The target is a STAS/SEC14 domain-containing protein from Massilia.

Target sequence: MMTDPGAALPPQLDVRVSGDLLLVEVQGEMNEAVLRACQLRVVELAHATGLRRVLYDARAMIAPGANIALMQQKLDDQLGGMKLRRAIVVPGAKLAYLARIAFFEGEDRVFYDDLDAAKAWLREGA

Starting nanobody, numbered sequentially along the chain: QVQLVESGGGLVQAGGSLRLSCAASGFTGIILVMGWYRQAPGKQRELVAAIFDDGDTDYADFVKGRFTISRGNAKNTVYLQMNSLSVEDTAVYYCATDVKYRGNSEIETYWGQGTQVTVSS

Predicted complex (target, then binder):
Amino acid sequence: MMTDPGAALPPQLDVRVSGDLLLVEVQGEMNEAVLRACQLRVVELAHATGLRRVLYDARAMIAPGANIALMQQKLDDQLGGMKLRRAIVVPGAKLAYLARIAFFEGEDRVFYDDLDAAKAWLREGA
Amino acid sequence: QVQLVESGGGLVQAGGSLRLSCAASGFTGIILVMGWYRQAPGKQRELVAAIFDDGDTDYADFVKGRFTISRGNAKNTVYLQMNSLSVEDTAVYYCATDVKYRGNSEIETYWGQGTQVTVSS
């Protein structure tokens, strides 16, 4: 019986396959442990499925300090050759700004409270 | 055409001060945040300070009260007062802004060309 190596995600975090996308739902307080768990699970599912398009629903996330956004940059430096296309859905200007810091370069876009627009953009050129 | 123009950089002795300016023009959307970033040779670009449309501010930890971000009389202008400068503050400083356009949920980010700050010991 194979055990799921990522079975216990933090309560702030849900990472799953949703149709043709990887879906990240994040709520509440972001910290280093949650951020690392999220990246690890996204990479694991991307490898297992071949999917590279990720929707981050951050509408219920409490805005962390900028240090957390900088930590995401460093995690992205460690993706190796994996290229992700990410849409980040935010509830306001503070999280939009932090997402820009976190996903500084790459094929990433930030959307203001609009999951449908984010999904449509992720699917362009599919 | 959206433009961000930084000014006020230059050479300054350690312990000295500089005031950076950034003026944004050429857009029809709403500015959500304006901020300052910096990049030293061989390092990643990093946040320095940001100011939001409601007047709230955010500072990187290394600022430690030495820098102050503020708005000009026109909401499209932002300043960075940098005091107690040290050699570690030597970098190219960039202005950036997030803009939301009516009818578009995607947030657009614009960057300036940068202004050099050099702190000599």

All structures and binding outcomes here are computational estimates, and none has been measured.

## Trial 1: Position 98

What happens when the binder's CDR3 takes the replacement D98S? The design is predicted to bind far more weakly, so the starting sequence remains the baseline. Binder Asp98 rests against target Arg100 and forms a salt bridge with it, whereas with serine the model finds no reliable binding arrangement. Serine is both smaller and uncharged, so either lost bulk or lost charge could be responsible.

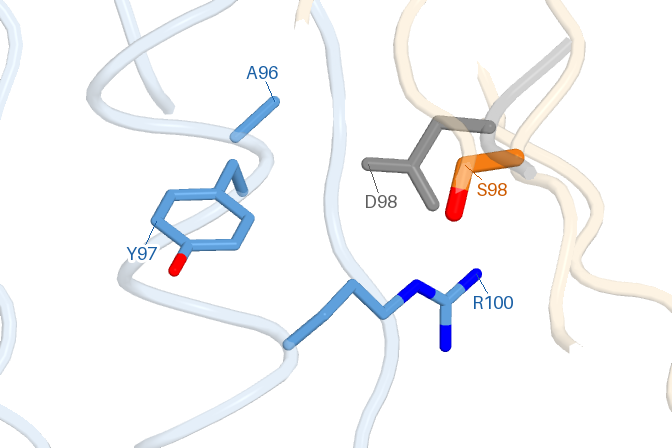
D98S, with the old side chain in gray, the new one in orange, and target Ala96, Tyr97 and Arg100 in blue. In every panel, a dashed line is a polar contact in that particular model; some don't hold up in repeat predictions, and the text doesn't count them.

## Trial 2: Position 105

How does the CDR3 replacement S105F fare? By the model, it is much less likely to bind, and it is dropped. Binder Ser105 makes a backbone-to-backbone hydrogen bond with target Tyr112, and also touches and hydrogen-bonds to target Asp114. The variant cannot be placed with confidence. A large ring probably fits poorly where the two backbones run so close.

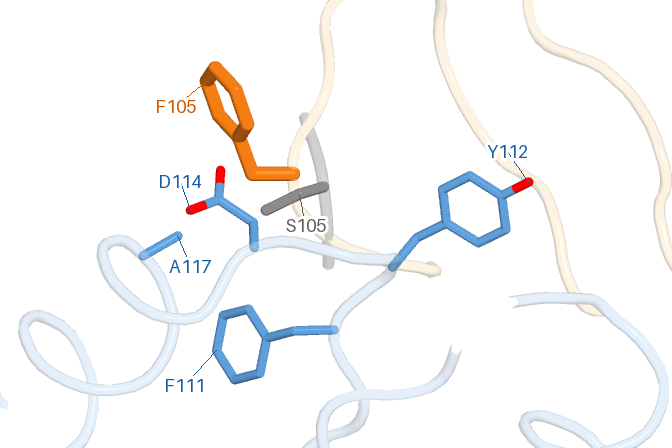
S105F beside target Phe111, Tyr112, Asp114 and Ala117.

## Trial 3: Position 100

What does K100L, also in CDR3, do? Predicted affinity increases, and this design becomes the baseline. The binder's old lysine and new leucine both lie against target Tyr112. With the partner unchanged, a plausible explanation is that leucine offers the aromatic ring a nonpolar surface without bringing a charge into the interface.

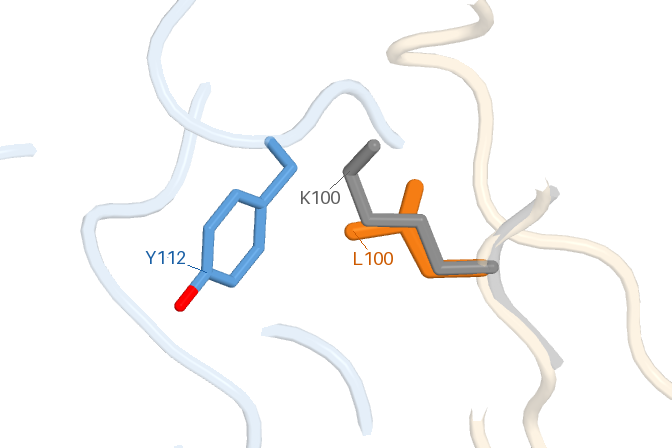
K100L beside target Tyr112.

## Trial 4: Position 105

What if the binder's Ser105 becomes aspartate, in S105D? Predicted affinity decreases sharply, and the baseline keeps serine. Where serine hydrogen-bonds to target Tyr112 and Asp114, aspartate yields no dependable complex. It would put a negative charge beside that of target Asp114, so repulsion may compound the difficulty of fitting a larger group here.

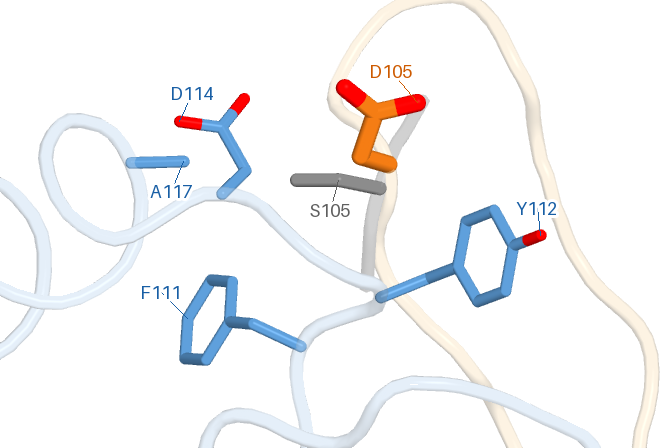
S105D near target Phe111, Tyr112, Asp114 and Ala117.

## Trial 5: Position 109

How does T109Q, late in CDR3, affect the design? It is predicted to bind more tightly and is carried forward. Binder Thr109 touches and hydrogen-bonds to target Arg100, while glutamine keeps only the packing. Nearby, binder Ile107 gains a backbone hydrogen bond to that arginine, and the binder's framework Tyr37 loses its hydrogen bond and packing with it. The longer side chain seems to favor a different arrangement around the arginine.

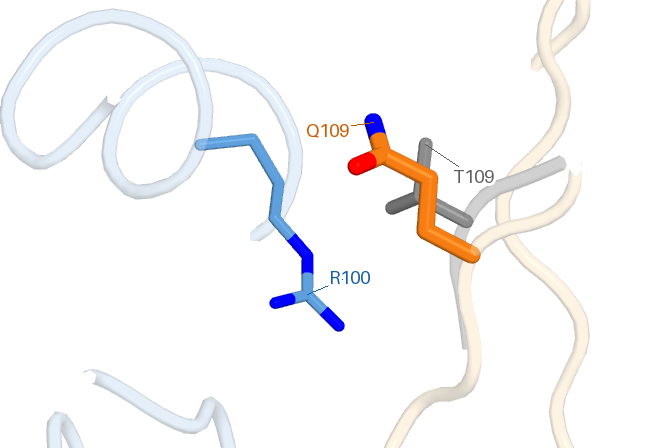
T109Q beside target Arg100.

## Trial 6: Positions 98 and 105

What comes of the CDR3 pair D98E + S105P? Predicted affinity is about the same, and neither replacement is kept. Binder Glu98 preserves the salt bridge to target Arg100 and adds packing against it and target Ala96. Binder Pro105 retains the backbone bond to target Tyr112 and loses the hydrogen bond to target Asp114, but touches both that residue and target Ala117. Compact proline appears to fit, although a gain at one position could be masking a loss at the other.

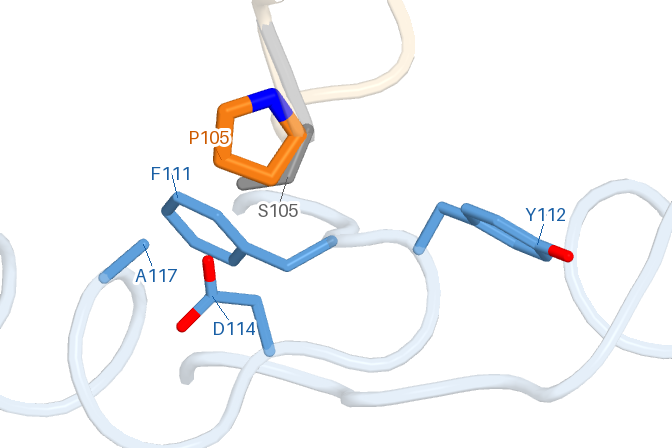
S105P with target Phe111, Tyr112, Asp114 and Ala117.

## Trial 7: Positions 100 and 106

How does the binder respond to L100P + E106R in CDR3? It is far less likely to bind, by the model, so the baseline stands. Binder Leu100 ordinarily meets target Tyr112, while binder Glu106 lies against target Arg109 and Phe111 and forms a salt bridge with the former. No convincing complex emerges for the variant. Proline may distort the loop, and arginine would face a like charge, but the trial cannot separate these effects.

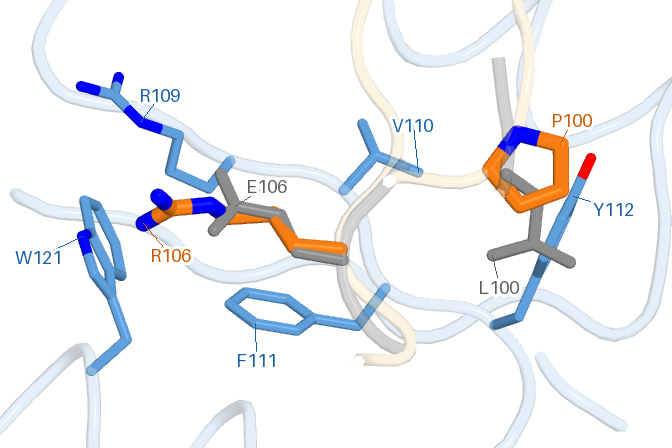
L100P + E106R with target Arg109, Val110, Phe111 and Tyr112.

## Trial 8: Position 98

What follows when D98G removes this CDR3 side chain? The design is predicted to bind much more weakly and is set aside. Glycine cannot reproduce the salt bridge from binder Asp98 to target Arg100, and the binder's placement becomes uncertain. Like serine, glycine may leave too much space unfilled beside the target helix.

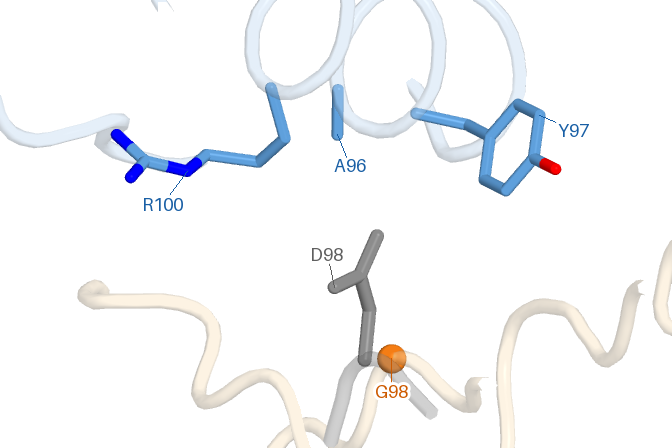
D98G near target Ala96, Tyr97 and Arg100.

## Trial 9: Position 50

What is the effect of A50G in CDR2? Predicted affinity decreases, so alanine stays. The methyl group of binder Ala50 sits against target Tyr97, which glycine hardly reaches. Even this small piece of nonpolar packing appears to matter.

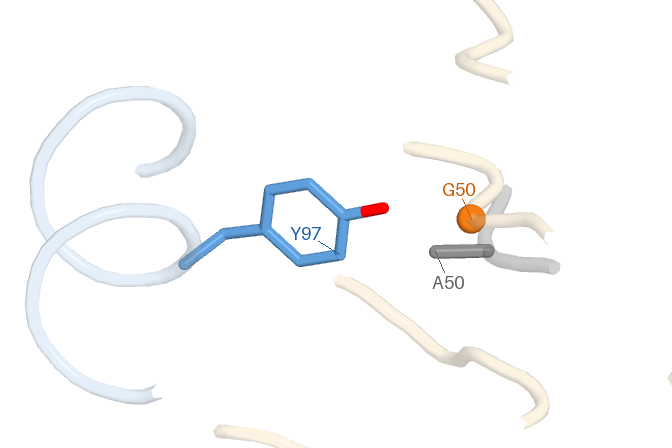
A50G beside target Tyr97.

## Trial 10: Position 108

Where does the CDR3 replacement E108P lead? Predicted affinity is essentially unchanged, and the baseline stays as it is. Glutamate and proline alike only graze target Arg100, which may explain the tolerance. Binder Ile107 picks up packing against target Val110, without an evident benefit.

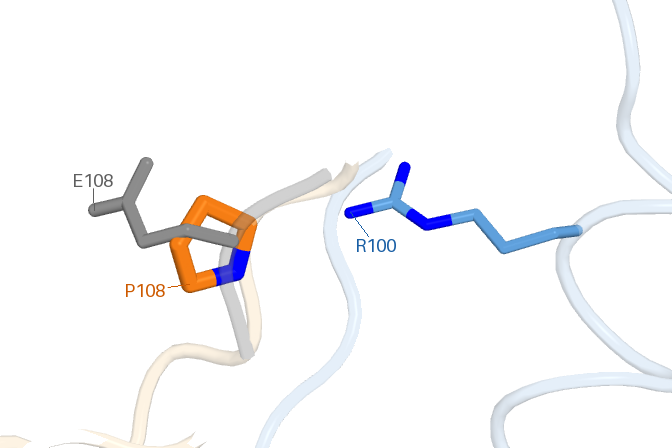
E108P near target Arg100.

## Trial 11: Position 52

How does the design fare with F52S in CDR2? Its predicted affinity decreases steeply, and the replacement is discarded. Binder Phe52 spreads across target Ala93, Lys94 and Tyr97, whereas serine makes no consistent contact with the target. A small polar group presumably cannot cover the helix surface as the ring does.

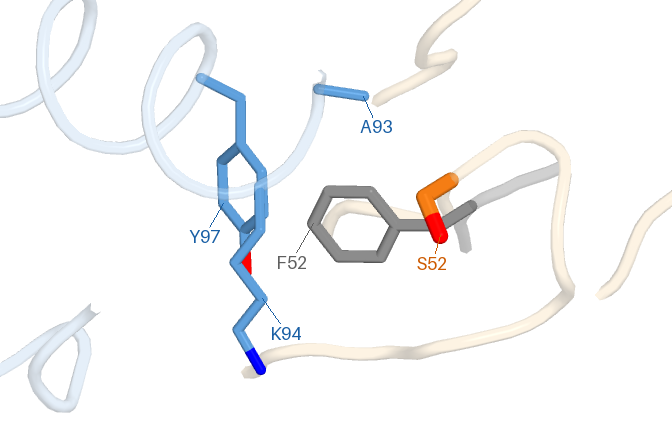
F52S with target Ala93, Lys94 and Tyr97.

## Trial 12: Position 52

What about F52Y at the same CDR2 site? The model makes it much less likely to bind, and phenylalanine stays. Tyrosine adds only a hydroxyl to the ring that covers target Ala93, Lys94 and Tyr97, yet no trustworthy complex results. The hydroxyl might clash or be buried without a partner, but there are no reliable contacts to tell.

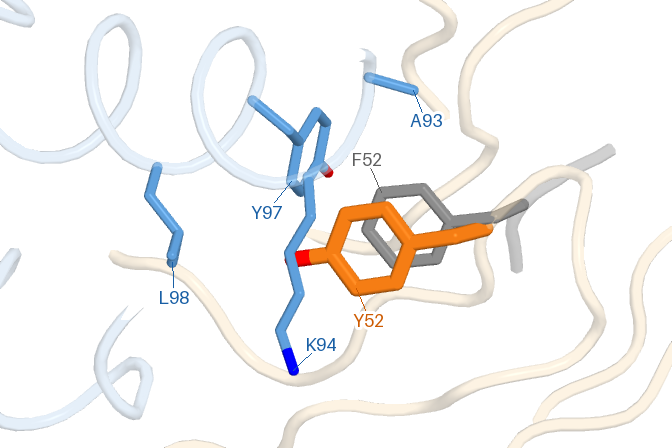
F52Y with target Ala93, Lys94, Tyr97 and Leu98.

## Trial 13: Positions 98 and 108

What does the CDR3 combination D98L + E108P bring? The design is predicted to bind more tightly, and both replacements enter the baseline. Binder position 98 gives up its salt bridge, and leucine instead nestles against target Ala96, Tyr97 and Arg100. Binder Pro108 still only brushes that arginine, and binder Ile107 again gains contact with target Val110.

Because E108P alone makes little difference on the same baseline, leucine probably supplies the gain. Read alongside serine, glycine and glutamate, this suggests that filling the space matters more than pairing the charge.

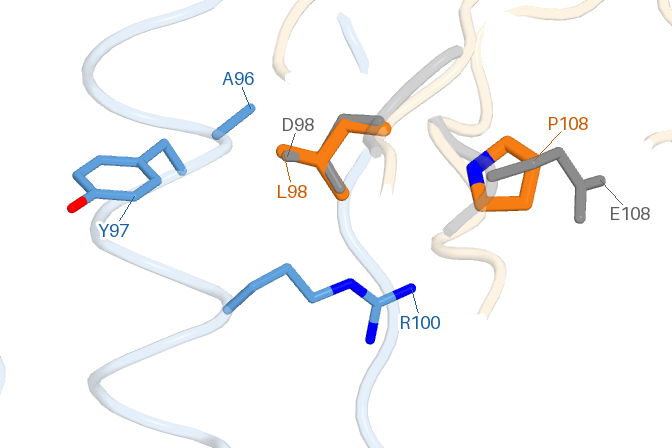
D98L + E108P with target Ala96, Tyr97 and Arg100.

## Trial 14: Position 109

What happens with Q109V in CDR3? The design is predicted to bind far more weakly, so glutamine is retained. Valine still touches target Arg100, but binder Ile107 loses its backbone hydrogen bond to that residue, and the binder's CDR1 Leu32 loses contact with target Ala93. A short, branched side chain may fail to support the arrangement that glutamine allows.

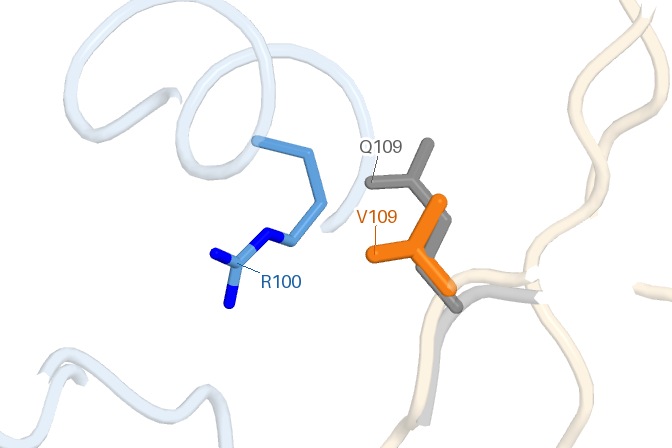
Q109V beside target Arg100.

## Trial 15: Position 107

How does I107W in CDR3 turn out? By the model, binding is far less likely, and the baseline is unchanged. Binder Ile107 makes backbone hydrogen bonds to target Arg100 and Val110 while fitting against target Val110 and Tyr112. Tryptophan gives no credible bound structure, perhaps because its bulk pushes the backbone away from these partners.

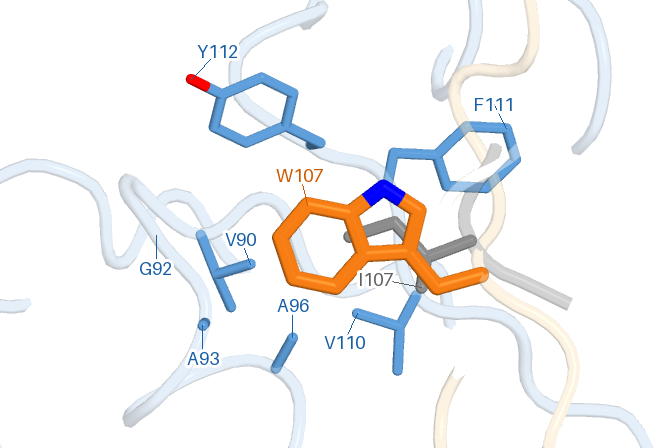
I107W among target Val90, Ala93, Ala96, Val110 and Tyr112.

## Trial 16: Position 109

What if Q109T restores the original CDR3 threonine? Predicted affinity decreases, and glutamine stays. Threonine maintains contact with target Arg100, but binder Ile107 loses its backbone bond to that arginine, and binder Tyr37 shifts from target Phe104 to Ile101. That bond appears with glutamine and is absent with both threonine and valine, suggesting that glutamine helps indirectly.

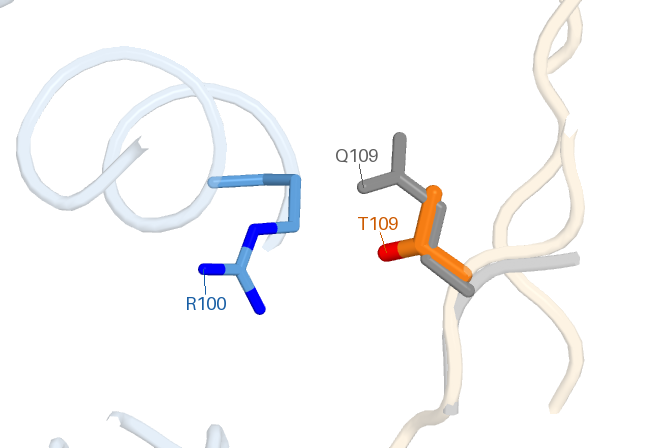
Q109T beside target Arg100.

## What the predictions favor

The best design carries D98L + K100L + E108P + T109Q and is predicted to bind far more tightly than the starting nanobody, with a confidently modelled interface.

Its sequence is: QVQLVESGGGLVQAGGSLRLSCAASGFTGIILVMGWYRQAPGKQRELVAAIFDDGDTDYADFVKGRFTISRGNAKNTVYLQMNSLSVEDTAVYYCATLVLYRGNSEIPQYWGQGTQVTVSS

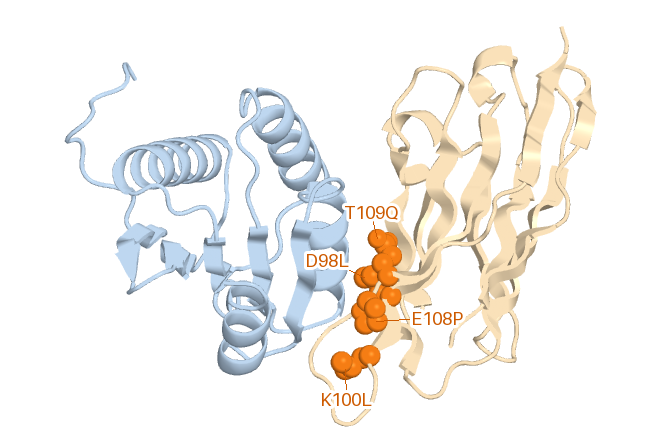
The whole final complex, with the target in pale blue, the binder in pale orange and the side chains that differ from the start as orange spheres.

Along the target's helical surface, the predictions favor closely fitted nonpolar side chains. Binder Val33, Leu47, Ala50, Phe52 and Leu98 gather around target Tyr97, which also hydrogen-bonds to binder Asp58. Contacts untested by replacement include the salt bridge from binder Asp56 to target Lys94, and the packing of the binder's framework Tyr37, Arg45 and Trp111 against target Phe104.

Along the target strand from Arg109 to Tyr112, they favor a CDR3 that preserves backbone pairing: a compact residue at binder position 105, isoleucine at 107, leucine at 100 against target Tyr112, and probably glutamate at 106 opposite target Arg109. Glutamine is preferred at binder position 109, while 108 accepts either glutamate or proline.

In the binder, the predictions argue against shrinking positions 50, 52 or 98, adding a hydroxyl to Phe52, placing a large ring at 105 or 107, putting a negative charge at 105, or using a short, branched side chain at 109.